# Side-chain changes in a minibinder against a COQ10 START domain protein

The surface this binder covers is a helical stretch of a coenzyme Q-binding protein COQ10 START domain-containing protein from Hymenochaetaceae. It is mostly hydrophobic and rich in aromatic rings, with a lysine and a glutamate alongside.

Target sequence: MATLPPNVEKGVFFVHVTREIDAPVDKAWDVLTDLSKYHEWNPFVRSMTIVNASKEEDADQTLAEGKYLLMKCHIPPTMDDSARNQAPLELVKVVDGVNHRLSWVNVDYPSFALRAERWQTLTAAGDGKSKYETWEVFNGVLAYFVKFFMEKSLRRSFDGFADGLKAQSERS

The binder has 77 residues and meets this surface with two helices.

Starting sequence: SDEPMTIEEVKKKIKEAKEIIAASEEALKGLKKLYKRMKKDGKSSKAAIRLVKAIIDFFKAAIKGMKRVLKALKKQL

Structure prediction before any mutation:
């Protein structure tokens, strides 16, 4: 089965963000894939813990396809860990270090209710720079509720993620 | 953002609320048919049947809540 990005034309809605990062692709990729440091830079995804399907923490915290991620997310974004968080459970679909692609999809709801699939890519942009691109396509009946209640705050959180990655990658 | 909505934003939210209600009513109809089939054919686990029932109950409550939100939005015009 091919692991292709979701079709944005068939989503209830989608969020799409790009940034130019003044750092090499491999450096930005290392920041993106080091789960242990998300709390240092990411105002949206404060942490990700690899768990089994019963949400029990895995002794091996190495990001890999087929692993489950229990996240702490702030919507709207904030570095303040006293804020209430969302705790989505995600399945890692793609970890492609050759082409710098990362993807996950929620598994906390049946797909007809909510299917939110996120893709993140890094590509070389010349002169030691990278292009970061991320999008998430929302489907299912609950996607209409997410759009109605959370769209502005969610877009801000995606911007926060991208700006945080950029800033962290650009540190000397 | 928690800023007050403009009239145009309120109109957009009214349209979106109607879409949510319509989509939820359609989903509920299909879920009720699925639930009846699952109980009748005996091929589904008790856990699966309980999950479908819980989702049905969620949509019933969500439709009711969204209709109240829609009424409140219309008063802002």
């Amino acid at each position: 089965m091919a692991t292709l990005p979701p079709n944005v034309e068939k989503g209830v809605f989608f969020v799409h963000v790009t940034r130019e990062i003044d750092a090499p692709v491999d450096k930005a990729w290392d920041v993106l894939t080091d789960l242990s440091k998300y709390h240092e830079w990411n105002p949206f995804v404060r942490s990700m813990t690899i768990v089994n399907a019963s949400k029990e923490e895995d002794a091996d915290q190495t990001l890999a396809e087929g692993k489950y991620l229990l996240m702490k997310c702030h919507i709207p974004p904030t570095m303040d860990d006293s804020a209430r968080n969302q705790a989505p459970l995600e399945l890692v679909k793609v970890v492609d270090g050759v082409n710098h692609r990362l993807s996950w999809v929620n598994v906390d709801y049946p797909s007809f209710a909510l299917r939110a699939e996120r893709w993140q890519t890094l590509t070389a942009a010349g002169d030691g720079k990278s292009k970061y691109e991320t999008w998430e396509v929302f489907n299912g009946v609950l996607a209409y509720f997410v759009k109605f209640f959370m769209e502005k705050s969610l877009r801000r959180s995606f911007d926060g993620f991208a700006d945080g990655l950029k800033a962290q990658s650009e540190r000397s | 953002s928690d800023e007050p909505m403009t009239i145009e934003e309120v109109k957009k939210k009214i349209k979106e609320a109607k879409e949510i209600i319509a989509a939820s009513e359609e989903a509920l109809k299909g879920l009720k048919k699925l639930y009846k089939r699952m109980k009748k054919d005996g091929k589904s686990s008790k856990a699966a049947i309980r999950l479908v029932k819980a989702i049905i109950d969620f949509f019933k409550a969500a439709i009711k809540g969204m209709k109240r939100v829609l009424k409140a939005l219309k008063k802002q015009l």

All structures and binding outcomes here are computed predictions, not measurements. Each mutant carries one change in the binder and is compared with the parent, the best design so far.

## Tryptophan in place of Glu19

The mutant with tryptophan in place of Glu19 is predicted to bind about as well as the parent. Both side chains rest against target Tyr144 from helix 1. Elsewhere, binder Ser24 and Val69 gain contacts while Ala23 and Leu73 lose theirs, so the large ring seems to redistribute packing without improving it. Glu19 stays.

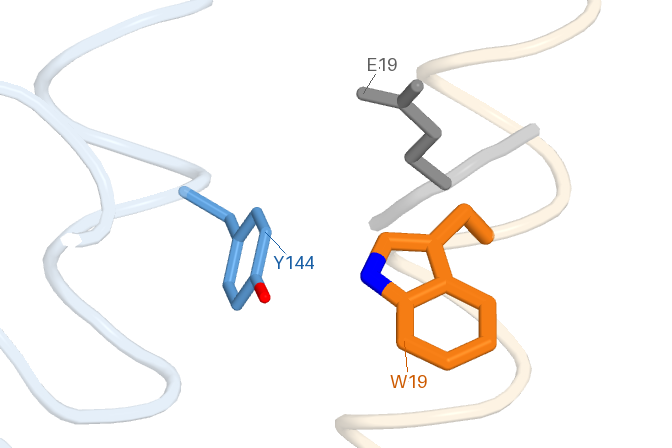
Tryptophan (orange) in place of Glu19 (gray), with target Tyr144 (blue). Here and below, any dashes link polar atoms that lie close in one sampled model; some don't hold up in repeat predictions, and the text doesn't count them.

## Valine in place of Lys13

Taken alone, valine in place of Lys13 is expected to loosen binding. This helix 1 lysine lies against target Phe148 and hydrogen-bonds to its backbone. Valine is shorter and has no side-chain donor, which may explain the loss, although the mutant cannot be placed reliably on the target.

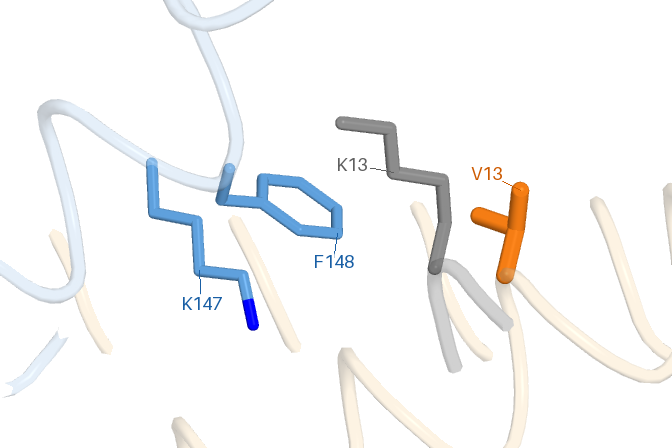
Valine in place of Lys13, with target Lys147 and Phe148.

## Lysine in place of Glu16

Incorporating lysine in place of Glu16 reduces predicted affinity. Glu16, on helix 1, sits near the like charge of target Glu151, so a positive residue looks attractive on paper. Repulsion from target Lys147 could offset that attraction, but the modelled complex is too uncertain to tell.

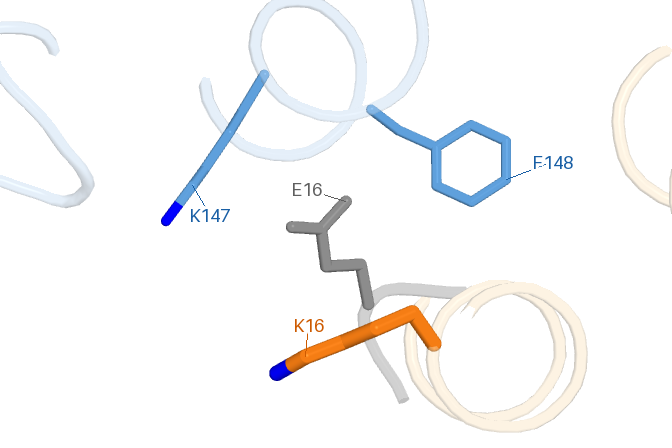
Lysine in place of Glu16, with target Lys147 and Phe148.

## Phenylalanine in place of Met66

With phenylalanine in place of Met66, the design is predicted to be a far superior binder. From helix 2, both side chains touch target Phe145, Phe148 and Phe149. A rigid ring probably fits this aromatic cluster better than a flexible methionine does.

The surrounding contacts shift too. Binder Lys12 gains a salt bridge to target Glu151, binder Glu16 settles against target Lys147, and binder Phe58 trades target Leu142 for Phe145. Binder Val69 and Leu73 lose their packing against target Phe148. This mutant becomes the parent.

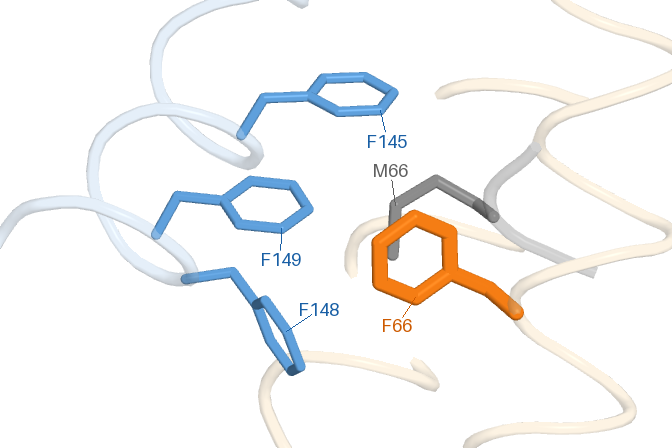
Phenylalanine in place of Met66, with target Phe145, Phe148 and Phe149.

## Leucine in place of Glu19

For leucine in place of Glu19, the computed verdict is a large loss. In the new parent, Glu19 both touches target Tyr144 and forms a salt bridge with target Lys147. Leucine keeps only the tyrosine contact. Binder Glu16 takes over the bridge but leaves target Phe148, and binder Lys12 comes near the like charge of target Lys147.

The earlier tryptophan may have been tolerated because Glu19 in that parent had no bridge to lose.

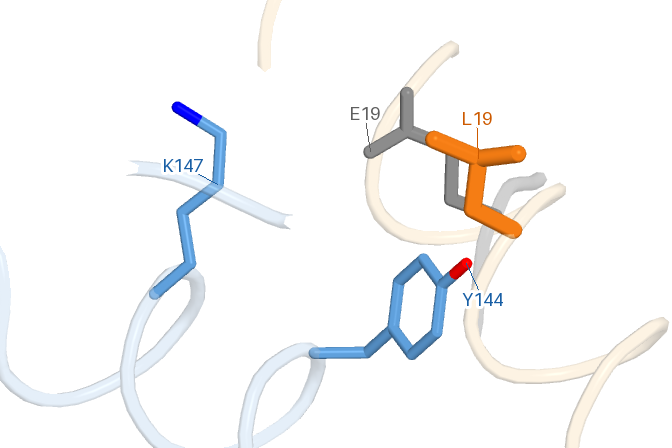
Leucine in place of Glu19, with target Tyr144 and Lys147.

## Proline in place of Phe58

There is reason to expect that proline in place of Phe58 makes binding much weaker. The ring that meets target Phe145 is gone, and no dependable bound arrangement emerges. Proline also lacks the backbone NH that a helix uses for hydrogen bonding, so distortion of helix 2 may add to the lost packing.

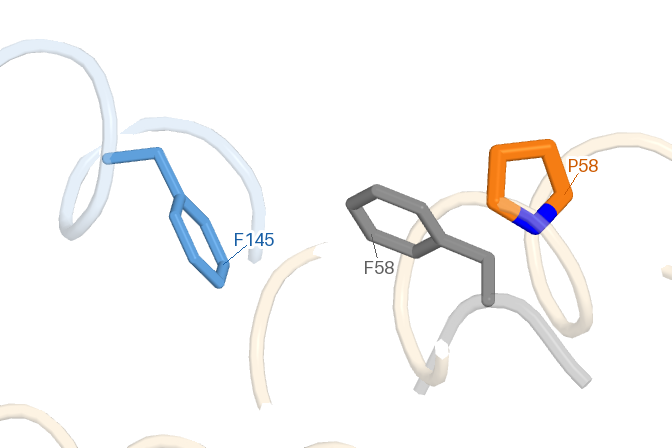
Proline in place of Phe58, with target Phe145.

## Aspartate in place of Glu16

The mutant with aspartate in place of Glu16 is a much weaker binder in the prediction. Glutamate lies against target Lys147 and Phe148. Aspartate, one carbon shorter, still touches that lysine and gains a salt bridge to it, but loses the ring and remains near target Glu151. Binder Lys12 and Lys15 also end up near target Lys147. Lost packing and added repulsion plausibly outweigh the new bridge.

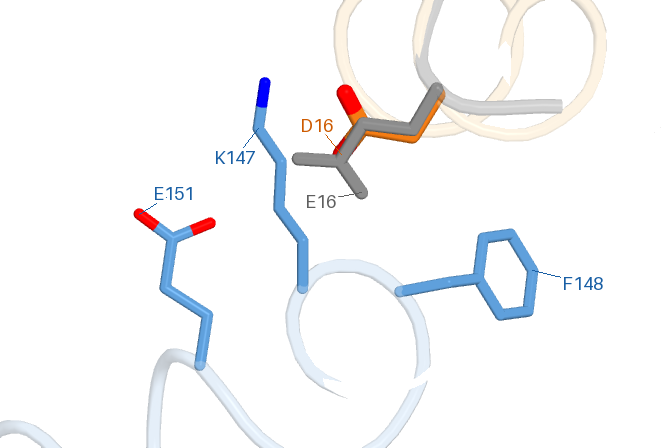
Aspartate in place of Glu16, with target Lys147, Phe148 and Glu151.

## Glutamine in place of Lys13

On its own, glutamine in place of Lys13 is expected to leave binding far looser than the parent's. Glutamine can donate hydrogen bonds, yet here it only grazes target Phe148 and misses the backbone bond that lysine makes. Being polar is apparently insufficient without lysine's reach or charge. A new contact between binder Ala27 and target Val141 does not compensate.

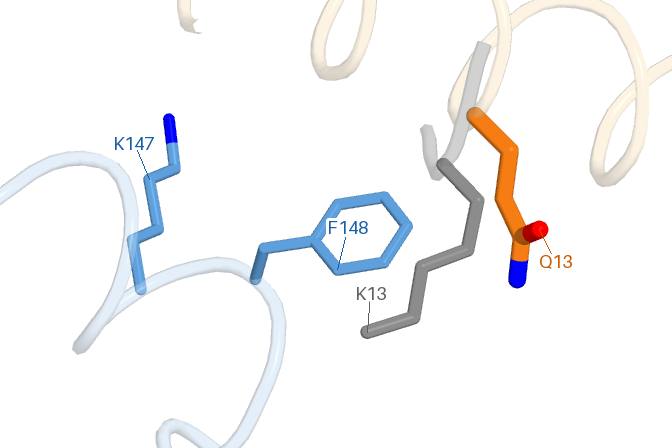
Glutamine in place of Lys13, with target Lys147 and Phe148.

## Alanine in place of Lys13

Putting alanine in place of Lys13 sharply reduces predicted affinity, and the binder's position on the target becomes uncertain. A methyl group cannot hydrogen-bond to the backbone of target Phe148 and is probably too short to replace lysine's packing there.

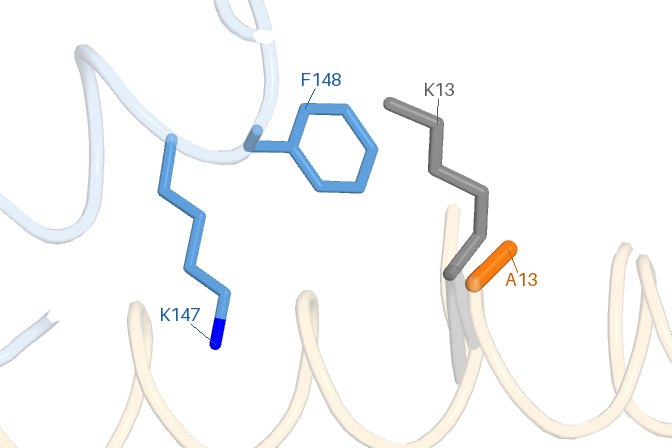
Alanine in place of Lys13, overlaid on the parent's pose, with target Lys147 and Phe148.

## Lysine in place of Ile20

With lysine in place of Ile20, the design is modelled as a far inferior binder. Ile20 projects from helix 1 against target Tyr144, Phe145 and Phe148. The mutant yields no trustworthy complex, but a likely cause is the cost of stripping water from a charged group to bury it among three rings.

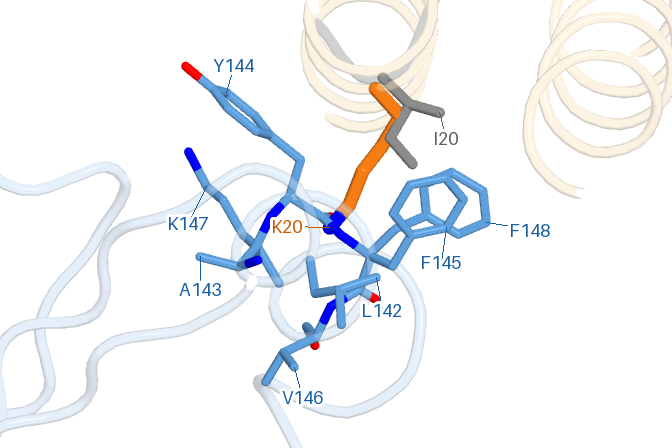
Lysine in place of Ile20, overlaid on the parent's pose, with target residues Leu142 through Phe148.

## Methionine in place of Lys12

For methionine in place of Lys12, the predicted result is a loss. The lysine, on helix 1, forms a salt bridge with target Glu151, whereas methionine makes no lasting contact with the target. Both side chains are long and flexible, which points to the charge as the useful feature.

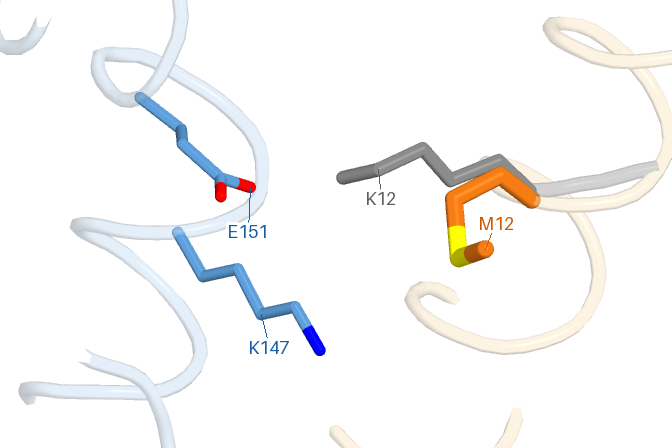
Methionine in place of Lys12, with target Lys147 and Glu151.

## Serine in place of Glu19

Serine in place of Glu19 is expected to make binding much weaker. Serine still touches target Tyr144, but the salt bridge to target Lys147 disappears and binder Glu16 again leaves target Phe148. A small polar residue and the hydrophobic leucine thus share the same losses, suggesting that this parent relies on the carboxylate, perhaps partly to keep Glu16 positioned.

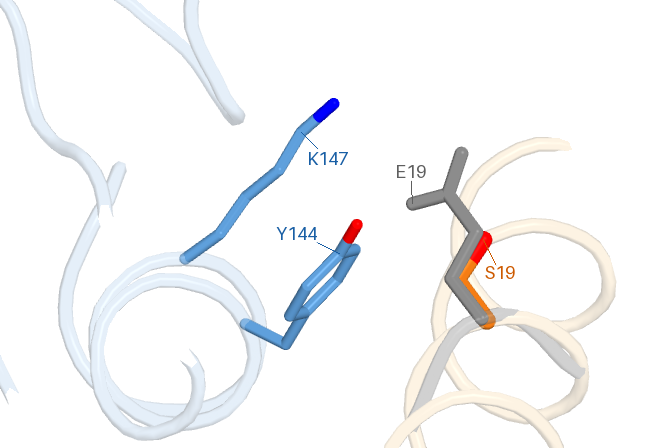
Serine in place of Glu19, with target Tyr144 and Lys147.

## Isoleucine in place of Lys13

The mutant with isoleucine in place of Lys13 is predicted to bind far more weakly than the parent, and how it would sit on the target is unresolved. Isoleucine offers hydrophobic bulk but no side-chain donor for the backbone of target Phe148. Together with valine, glutamine and alanine, it suggests that this position needs both a long stem and a hydrogen-bonding tip.

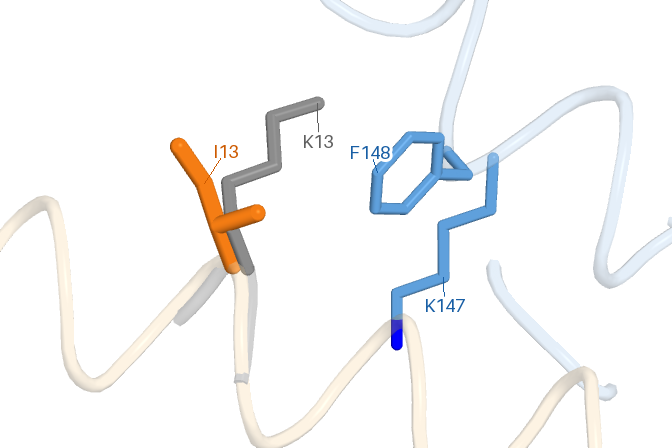
Isoleucine in place of Lys13, overlaid on the parent's pose, with target Lys147 and Phe148.

## Valine in place of Ser24

By itself, valine in place of Ser24 is expected to loosen binding greatly. The serine, on helix 1, only brushes target Phe145. Valine packs against that ring, and binder Val69 regains its packing with target Phe148. These contacts do not explain the loss, a reminder that extra contact need not mean a better design.

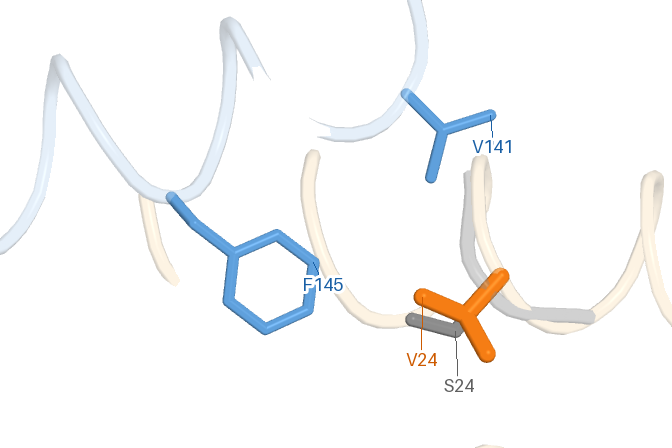
Valine in place of Ser24, with target Val141 and Phe145.

## Isoleucine in place of Val69

Incorporating isoleucine in place of Val69 boosts predicted affinity. Either side chain makes only glancing contact with target Phe148 from helix 2, so the contacts leave the gain unexplained. Isoleucine generally suits a helix better than valine and might steady the binder itself. This mutant, which retains Phe66, becomes the parent.

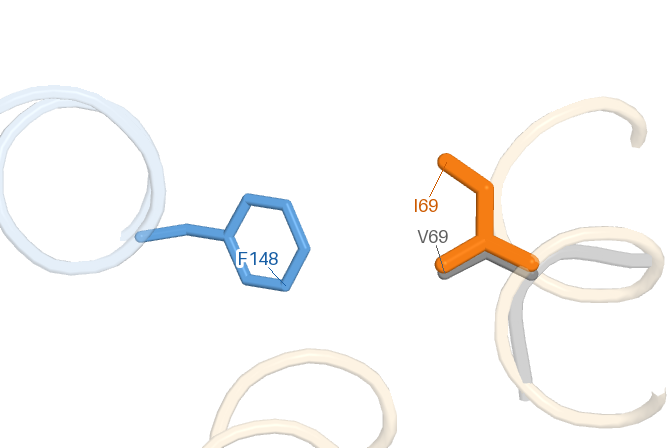
Isoleucine in place of Val69, with target Phe148.

## Proline in place of Ile7

With proline in place of Ile7, the design is predicted to be a roughly equivalent binder. Neither residue has a persistent contact with the target. The position lies near the start of helix 1, where proline is usually easier to accommodate than in the middle of a helix. The parent keeps Ile7.

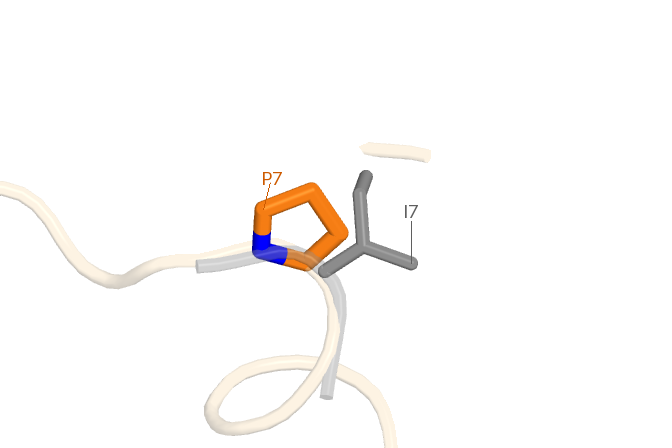
Proline in place of Ile7, with no target residue near enough to draw.

## Aspartate in place of Ser44

For aspartate in place of Ser44, the computed verdict is neutral. This loop position makes no regular contact with the target before or after the change, so the added charge probably faces water. The parent keeps Ser44.

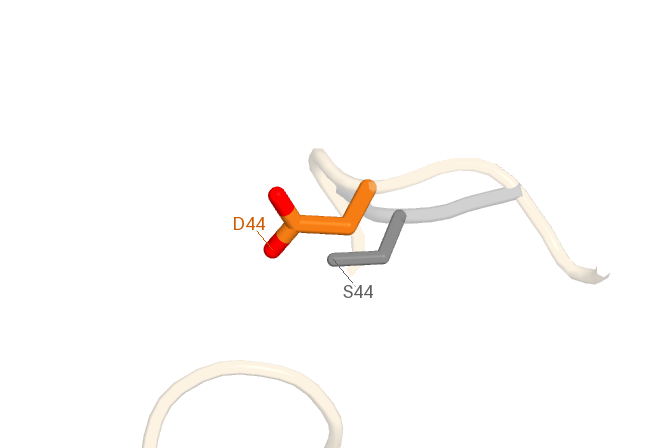
Aspartate in place of Ser44, with no target residue within drawing range.

## The final design

The best design overall carries phenylalanine in place of Met66 and isoleucine in place of Val69. It is predicted to bind far better than the starting design, and its interface is modelled with confidence.

Final sequence: SDEPMTIEEVKKKIKEAKEIIAASEEALKGLKKLYKRMKKDGKSSKAAIRLVKAIIDFFKAAIKGFKRILKALKKQL

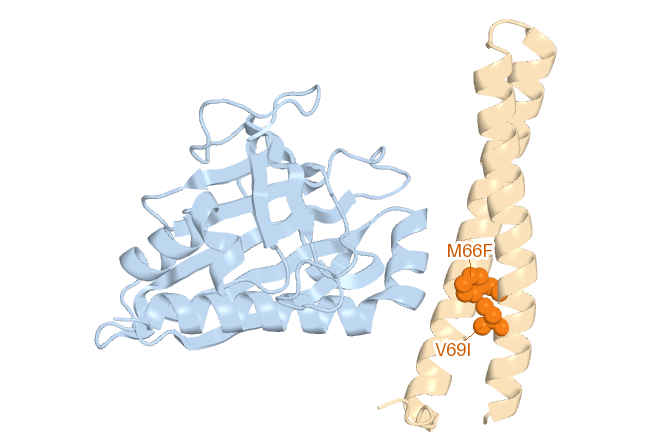
The final complex, with the target in pale blue, the binder in pale orange and the changed side chains, Phe66 and Ile69, as orange spheres.

## What this target wants from a binder

The predictions favor a hydrophobic center fitted to the target's rings. Binder position 66 does better with phenylalanine than methionine against target Phe145, Phe148 and Phe149, while binder Ile20 supplies nonpolar bulk against target Tyr144, Phe145 and Phe148. Binder Phe58, Phe59 and Ala62 also meet target Phe145, and binder Ala23 meets target Tyr144, though positions 23, 59 and 62 are untested. At the fringe, isoleucine is preferred to valine at binder position 69.

Around that center, the predictions favor long, charged side chains. Binder Lys13 reaches the backbone of target Phe148, binder Lys12 pairs with target Glu151, and binder Glu19 pairs with target Lys147 once Phe66 is present. Binder Glu16 appears to need its full length to lie across target Lys147 and Phe148.

The modelled outcomes argue against shortening or neutralizing these charged residues in the final interface, or reversing the charge at binder position 16. They also disfavor lysine at position 20, valine at position 24 and proline at position 58, within the binding face of helix 2.